# Nanobody mutations at a charged and apolar site on DsbD

A surface that sets opposite charges beside a tryptophan, prolines and exposed backbone poses a mixed problem. A binder must cover the apolar groups while supplying partners for the polar ones it takes out of water. This site belonged to the thiol:disulfide interchange protein DsbD from Acidobacteriota. All structures and outcomes here were computed predictions, untested by experiment.

Target sequence: MTKILATLLLAAAPLMAQVSVKWENNLDAALKRAKAENKPLFVDVWAEWCPPCQMLKQKVFPTPEANQALTAYVPVSLMVEHKDRTPVKGNEGMTDRFKVTAFPTLVILDPNGKEVRRQVGAFRTGADFAAWLGSGK

Starting nanobody: EVQLVESGGGLVQAGGSLRLSCAASGFTSPVIFSGWYRQAPGKQRVVVASIYSFGSTEYPDSVKGRFTISRDNAKNTVYLQMNSLKPEDTAVYYCAKDEELGGYLLRHWGQGTQVTVSS

Predicted structure:
Amino acid sequence: MTKILATLLLAAAPLMAQVSVKWENNLDAALKRAKAENKPLFVDVWAEWCPPCQMLKQKVFPTPEANQALTAYVPVSLMVEHKDRTPVKGNEGMTDRFKVTAFPTLVILDPNGKEVRRQVGAFRTGADFAAWLGSGK
Amino acid sequence: EVQLVESGGGLVQAGGSLRLSCAASGFTSPVIFSGWYRQAPGKQRVVVASIYSFGSTEYPDSVKGRFTISRDNAKNTVYLQMNSLKPEDTAVYYCAKDEELGGYLLRHWGQGTQVTVSS
Repeated sequence: MTKILATLLLAAAPLMAQVSVKWENNLDAALKRAKAENKPLFVDVWAEWCPPCQMLKQKVFPTPEANQALTAYVPVSLMVEHKDRTPVKGNEGMTDRFKVTAFPTLVILDPNGKEVRRQVGAFRTGADFAAWLGSGK
Repeated sequence: EVQLVESGGGLVQAGGSLRLSCAASGFTSPVIFSGWYRQAPGKQRVVVASIYSFGSTEYPDSVKGRFTISRDNAKNTVYLQMNSLKPEDTAVYYCAKDEELGGYLLRHWGQGTQVTVSS
């Protein structure tokens, strides 16, 4: 008991902190995967130059809370502009497709690609993001 | 309440010049970026000139040396000087400004002004 608990806390394989979801970077691939897995999509429409977008990517999405909540989704990262504001090849038209006027815009699609809900702006913590994902619809 | 009004478009012969203006009003938060974008029929809207809050500018190679962005902060106006115009510069030109709000960037667009360059 003590040795197993110490091993799980000190030397155990990284079980709890190592849940890490696979992100798609292409909407068509994400939709195909979502249909095959019968899962909704979480879509991050963002720009490389956008500081709150970078904060989400660096401080929120990597958290254990975010990764655990994202296991119920097919996550897809749609970067639409490079740092110099030029369009990202392969993601042309995504701001029009999702009618995006602010970055980041976070969208939930059902497994057939129909929009269920959206959030404009970054969550500050993994816990707040996970709570939003779990609030339904 | 934010308004961006472009003007200065029109018909011009190849090799000619136009100056576009974008008059802004209604901002209550900092503007960290202003730029000109253009959209040709059936194409996506693309940046052709950028000016940042501290005055640095950027241009894609397709217009570098021909287009110049500038601003007059006293008039809340951003300009695009377009020289040596070519038929491929024909597009609707849009003014864009990025407003910094807590937790997101909101991009504002003008309604656009048509530029037509005839051969």

Numbering ran sequentially along each chain, without an antibody scheme. In the starting model, the binder's CDR3 loop formed backbone hydrogen bonds with target Thr101, Phe103 and Ala122, while several binder side chains gathered around target Arg85. Each trial mutated the parent, the best binder up to that point, and only a variant scoring above it took its place.

## Trial 1: Aspartate in place of Tyr52 and Leu106, leucine in place of Tyr104

Binder Tyr52, in CDR2, grazed target Lys83 and Arg85. In CDR3, Tyr104 lay against target Ala102, Val120 and Gly121, and Leu106 against target Thr101. The variant scored far below the parent. It had no reliable pose, and no single mutation could be blamed.

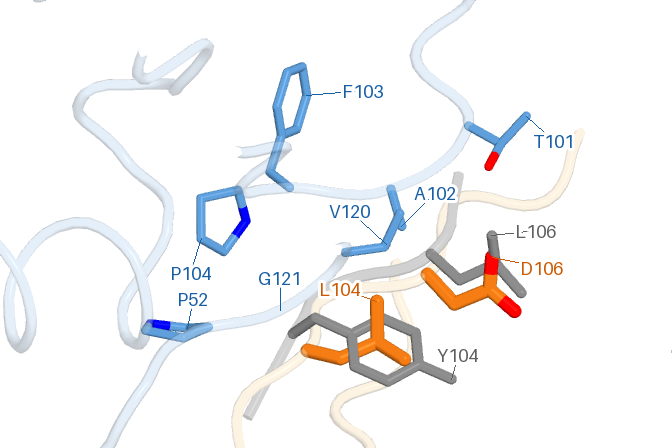
Leucine in place of Tyr104 and aspartate in place of Leu106 (old side chains gray, new orange), with target residues including Thr101, Ala102 and Val120 in blue. Each close-up shows one of several predicted models, with close polar atoms joined by dashes; a bond that most other predictions lack is treated as absent in the text.

## Trial 2: Glutamine in place of Ser50

Ser50 of CDR2 lightly touched target Arg85. Glutamine scored far below serine. The binder's placement became uncertain, perhaps because the longer side chain crowded the arginine.

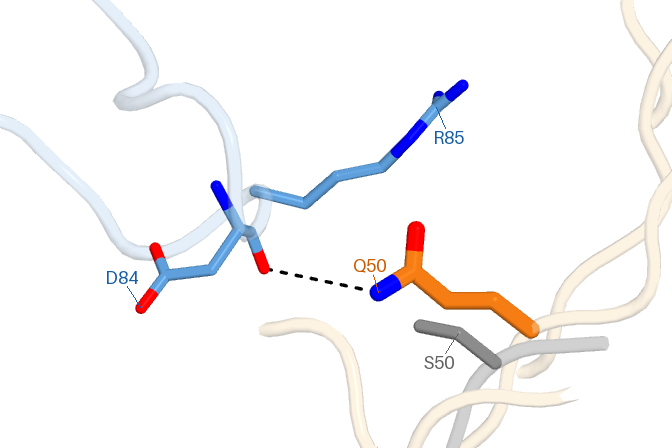
Glutamine in place of Ser50, near target Asp84 and Arg85.

## Trial 3: Leucine in place of Asp98

Asp98 of CDR3 rested on target Trp49 and formed a salt bridge with target Arg85. With leucine, the design fell far below the parent. No dependable pose emerged; the arginine had presumably lost a needed countercharge.

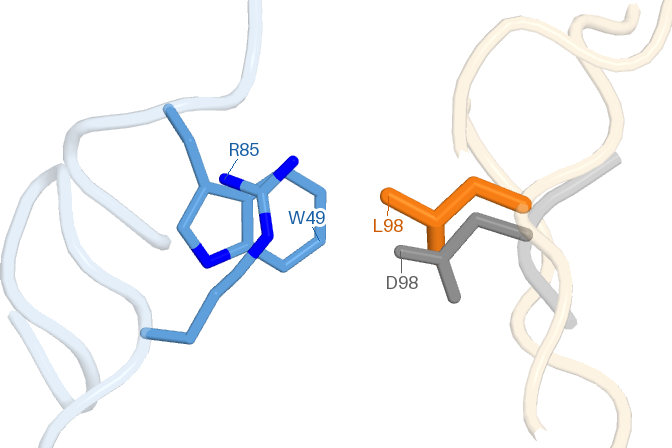
Leucine in place of Asp98, with target Trp49 and Arg85.

## Trial 4: Tryptophan in place of Phe33 and Tyr52, serine in place of Leu106

Phe33 of CDR1 lay against target Arg85, which binder Tyr52 only brushed, and binder Leu106 met target Thr101. The combination scored below the parent. Without a clear pose, the effect of larger rings could not be separated from that of losing leucine.

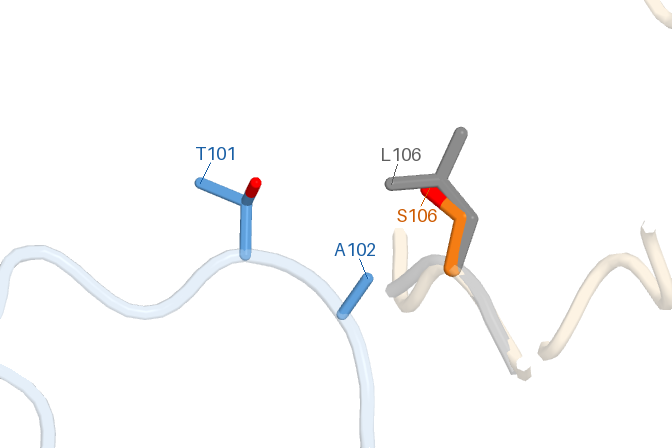
Serine in place of Leu106, beside target Thr101 and Ala102.

## Trial 5: Serine in place of Tyr104

Binder Tyr104 covered target Ala102, Val120 and Gly121. Serine scored far below it. The complex was poorly defined, plausibly because a small polar residue left this apolar patch uncovered.

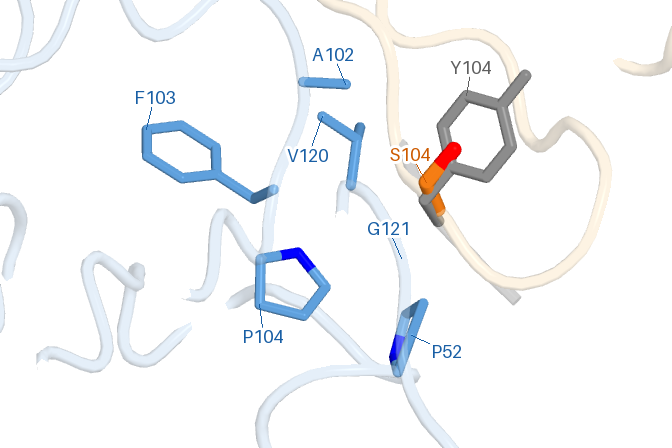
Serine in place of Tyr104, facing target Ala102, Val120 and Gly121.

## Trial 6: Threonine in place of Tyr104

A branched alcohol replaced the tyrosine over the same patch. This variant scored far below the parent. Its pose was unsettled, suggesting that a hydroxyl and a methyl group could not substitute for the ring.

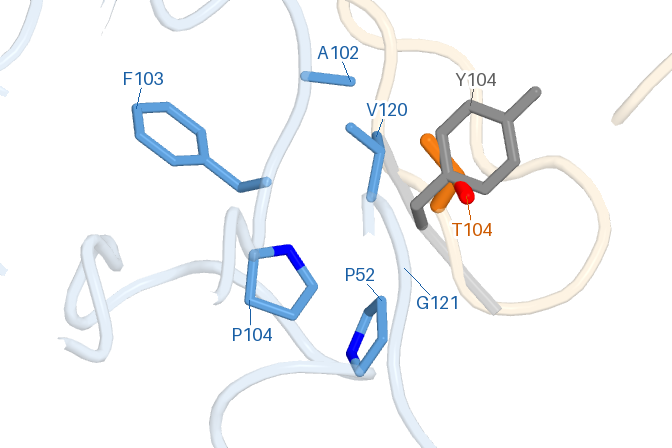
Threonine in place of Tyr104, near target Ala102, Val120 and Gly121.

## Trial 7: Phenylalanine in place of Tyr104

This mutation kept the ring that had covered target Ala102 and Val120 but removed its hydroxyl. It scored below the parent, though less severely than serine or threonine. No trustworthy pose resulted. The ring probably supplied part of tyrosine's value, but the contacts did not explain the hydroxyl's share.

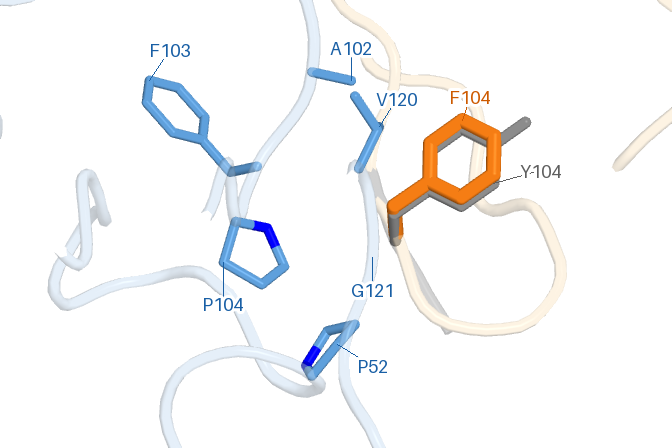
Phenylalanine in place of Tyr104, with target Ala102, Val120 and Gly121.

## Trial 8: Glutamate in place of Asp98, isoleucine in place of Leu106 and Arg107

Binder Asp98 paired with target Arg85, and binder Leu106 touched target Thr101. Arg107 of CDR3 formed a salt bridge with target Glu81 and a backbone hydrogen bond with target Thr101, while lying near the like charge of Arg85. Together the mutations scored far below the parent. The pose was uncertain, and loss of the bridge to Glu81 was one possible cause.

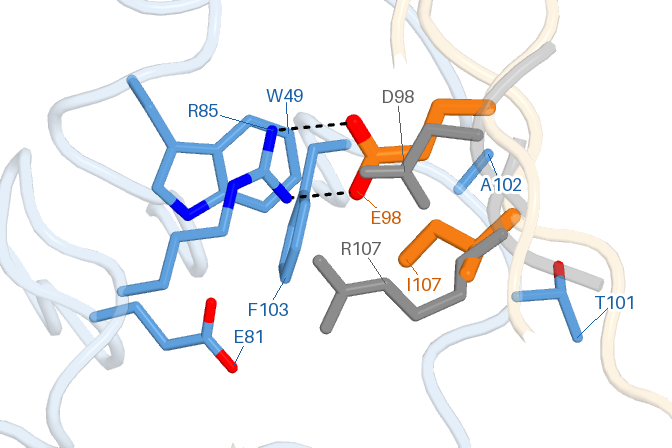
Isoleucine in place of Arg107 and glutamate in place of Asp98, among target Trp49, Glu81, Arg85 and Thr101.

## Trial 9: Proline in place of Phe33

Binder Phe33 pressed against target Arg85. Proline scored about level with the parent and was not kept. It only grazed the arginine, but binder Tyr52, Glu58 and Arg107 gained packing against target Arg85, Asp84 and Trp49, respectively, which may have compensated.

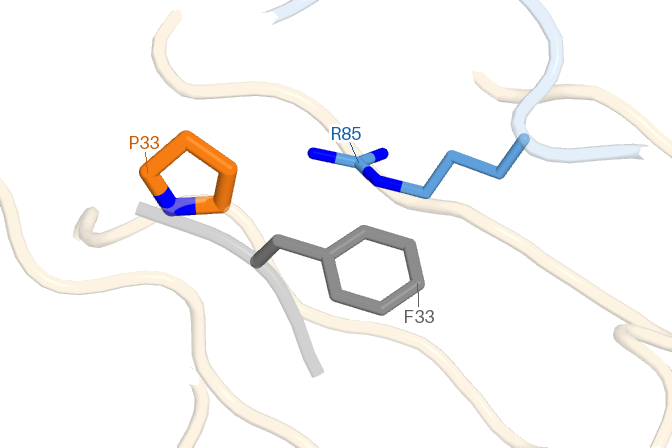
Proline in place of Phe33, beside target Arg85.

## Trial 10: Leucine in place of Phe33

An aliphatic chain replaced the ring against target Arg85. The result scored below the parent. No firm pose was found. Leucine may have lost the flat surface that suits arginine without allowing the adjustments seen with proline.

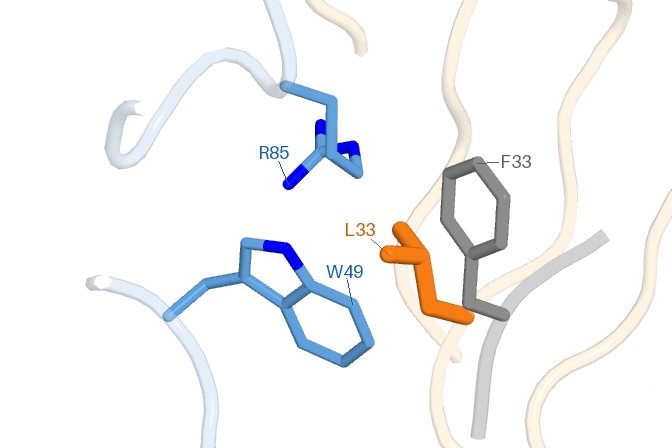
Leucine in place of Phe33, with target Trp49 and Arg85.

## Trial 11: Serine in place of Asp98

A neutral hydroxyl replaced the carboxylate beside target Trp49 and Arg85. Serine put the design far below the parent. The binder could not be placed reliably, and polarity without charge appeared insufficient here.

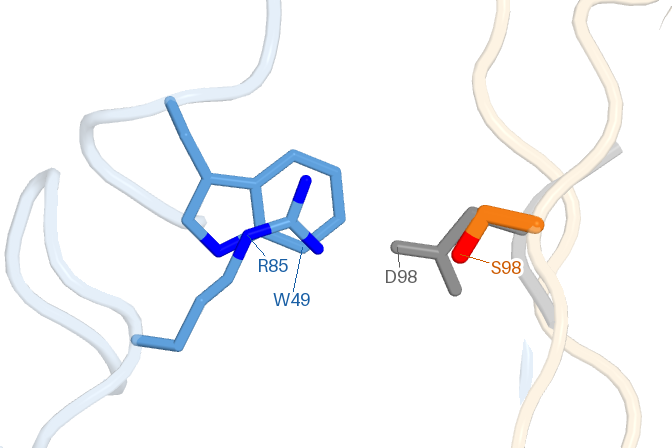
Serine in place of Asp98, laid onto the parent's pose, with target Trp49 and Arg85.

## Trial 12: Histidine in place of Tyr52

Binder Tyr52 made only glancing contact with target Lys83 and Arg85. Histidine scored below tyrosine. The pose became doubtful, a result those light contacts did not explain.

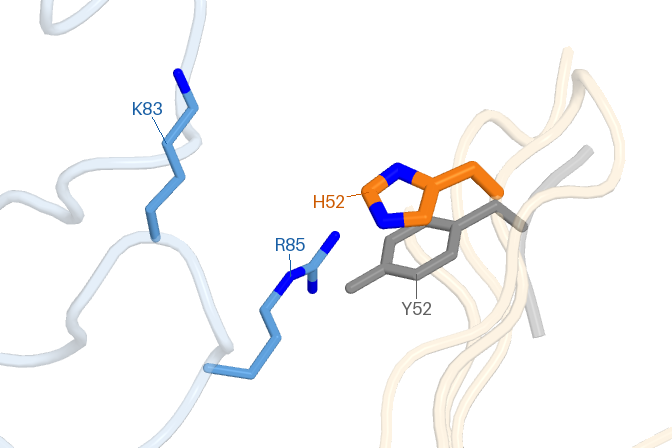
Histidine in place of Tyr52, near target Lys83 and Arg85.

## Trial 13: Glutamate in place of Asp98

The acid that met target Trp49 and Arg85 was lengthened by a methylene group. The variant scored on a par with the parent, which was retained. Glutamate preserved both contacts, while binder Leu105 gained packing against target Cys50, and binder Arg107 against Trp49. Charge thus seemed to matter more than length, and the loss in trial 8 probably involved one or both isoleucines.

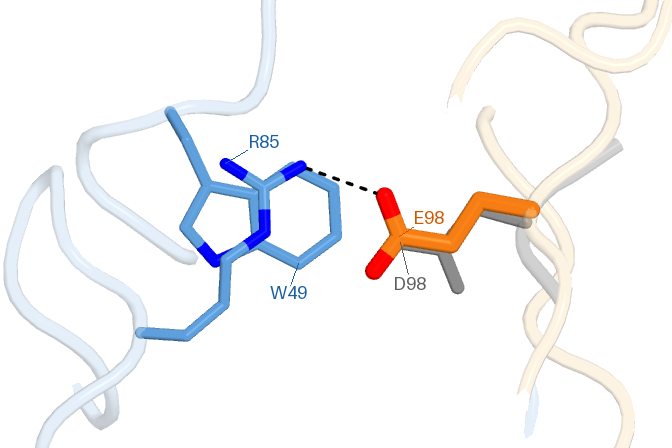
Glutamate in place of Asp98, with target Trp49 and Arg85.

## Trial 14: Tyrosine in place of Phe33

This mutation added a hydroxyl to the ring lying on target Arg85. The variant scored above the parent and replaced it. Binder Tyr33 packed against the same arginine, with no new contact to explain the gain. A phenol may have better suited the cation and its polar surroundings.

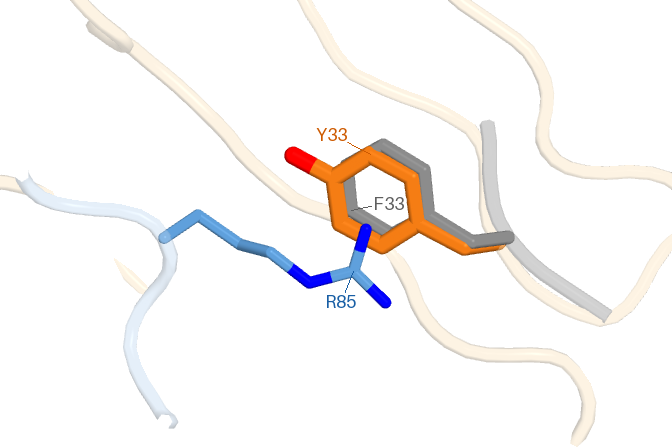
Tyrosine in place of Phe33, beside target Arg85.

## Trial 15: Isoleucine in place of Leu105

Leu105 of CDR3 sat against target Trp49 and Pro52, its backbone hydrogen-bonded to that of target Phe103. Isoleucine scored far above the parent and was carried forward with Tyr33. It kept those contacts and also reached target Pro51. Branching nearer the backbone probably fitted the apolar surface better, and may have favored the extended conformation that suits backbone pairing.

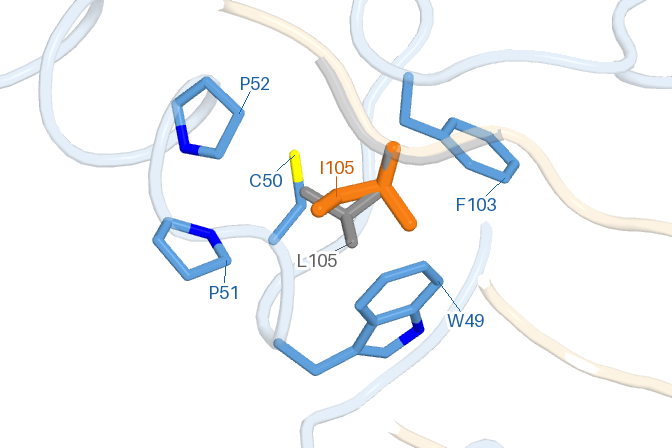
Isoleucine in place of Leu105, among target Trp49, Pro51, Pro52 and Phe103.

## Trial 16: Proline in place of Gly102

Gly102 of CDR3 had no consistent contact with the target. With proline, the design scored far below the parent. No convincing pose remained. Proline forbids many backbone angles open to glycine, so it may have distorted the loop just before its contacting stretch.

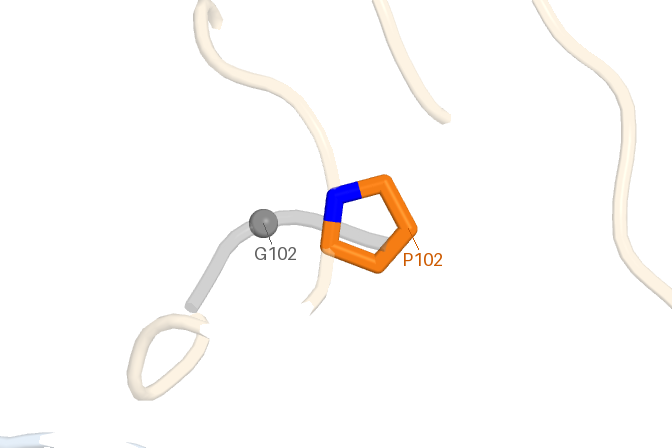
Proline in place of Gly102, with no target residue near enough to be drawn.

## Trial 17: Aspartate in place of Phe54, tyrosine in place of Leu101, alanine in place of Leu106

Neither Phe54 of CDR2 nor Leu101 of CDR3 touched the target steadily, while Leu106 in this parent lay against target Thr101 and Ala102. The variant scored above the parent, and all three mutations were kept. Binder Asp54 and Tyr101 also lacked steady contacts, and Ala106 merely brushed leucine's former partners. The contacts did not explain the gain, and no single mutation could be credited.

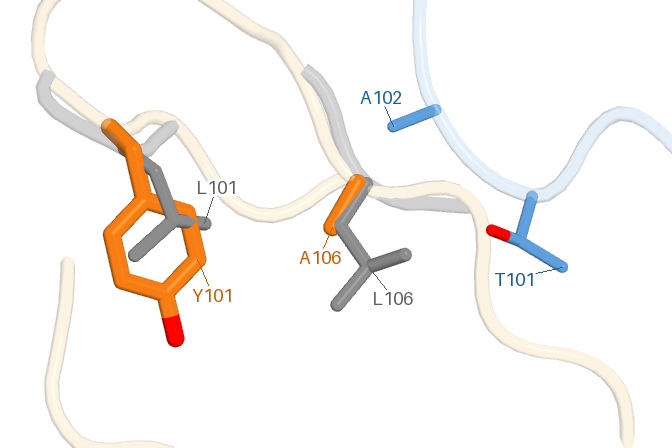
Alanine in place of Leu106 and tyrosine in place of Leu101, with target Thr101 and Ala102.

## Trial 18: Lysine in place of Arg107

Binder Arg107 paired with target Glu81 and bonded to the backbone of target Thr101. Lysine scored below arginine, so the parent stood. It kept the backbone bond and packed against target Trp49, but lost the salt bridge while staying near target Arg85. The shorter cation apparently bore the repulsion without the offsetting attraction.

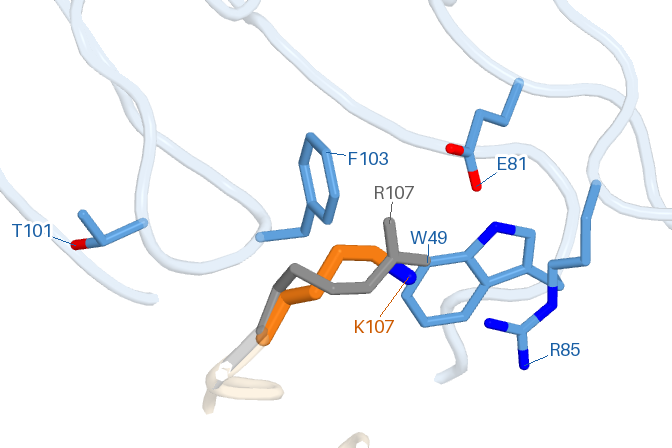
Lysine in place of Arg107, among target Trp49, Glu81, Arg85 and Thr101.

## The final design and the site's preferences

The best design came from trial 17, scored far above the start and had a confidently predicted interface. It carried Tyr33, Asp54, Tyr101, Ile105 and Ala106.

Final nanobody: EVQLVESGGGLVQAGGSLRLSCAASGFTSPVIYSGWYRQAPGKQRVVVASIYSDGSTEYPDSVKGRFTISRDNAKNTVYLQMNSLKPEDTAVYYCAKDEEYGGYIARHWGQGTQVTVSS

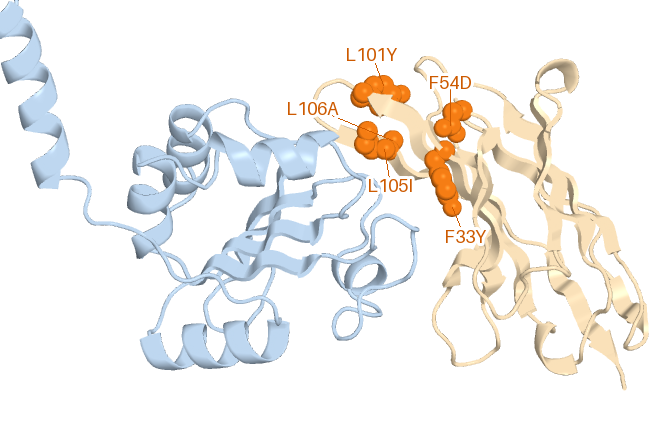
The final complex, with the target pale blue, the binder pale orange and side chains that differ from the start as orange spheres.

The predictions favored a CDR3 whose backbone at Gly103, Ile105 and Arg107 paired with target Ala122, Phe103 and Thr101, respectively. Along that stretch they preferred tyrosine at binder position 104, over target Ala102 and Val120, and isoleucine at 105, against target Trp49, Pro51 and Pro52. Target Arg85 was best served by an acid at binder position 98 and tyrosine at 33, and target Glu81 by arginine at 107. Binder Tyr37, Gln44, Val46, Val47 and Glu58 completed the modelled interface but were never varied.

The predictions disfavored neutral residues at binder position 98, smaller ones at 104, leucine at 33, glutamine at 50, histidine at 52, proline at 102 and lysine at 107. A large side chain at 106 appeared dispensable, at least alongside the mutations that accompanied alanine.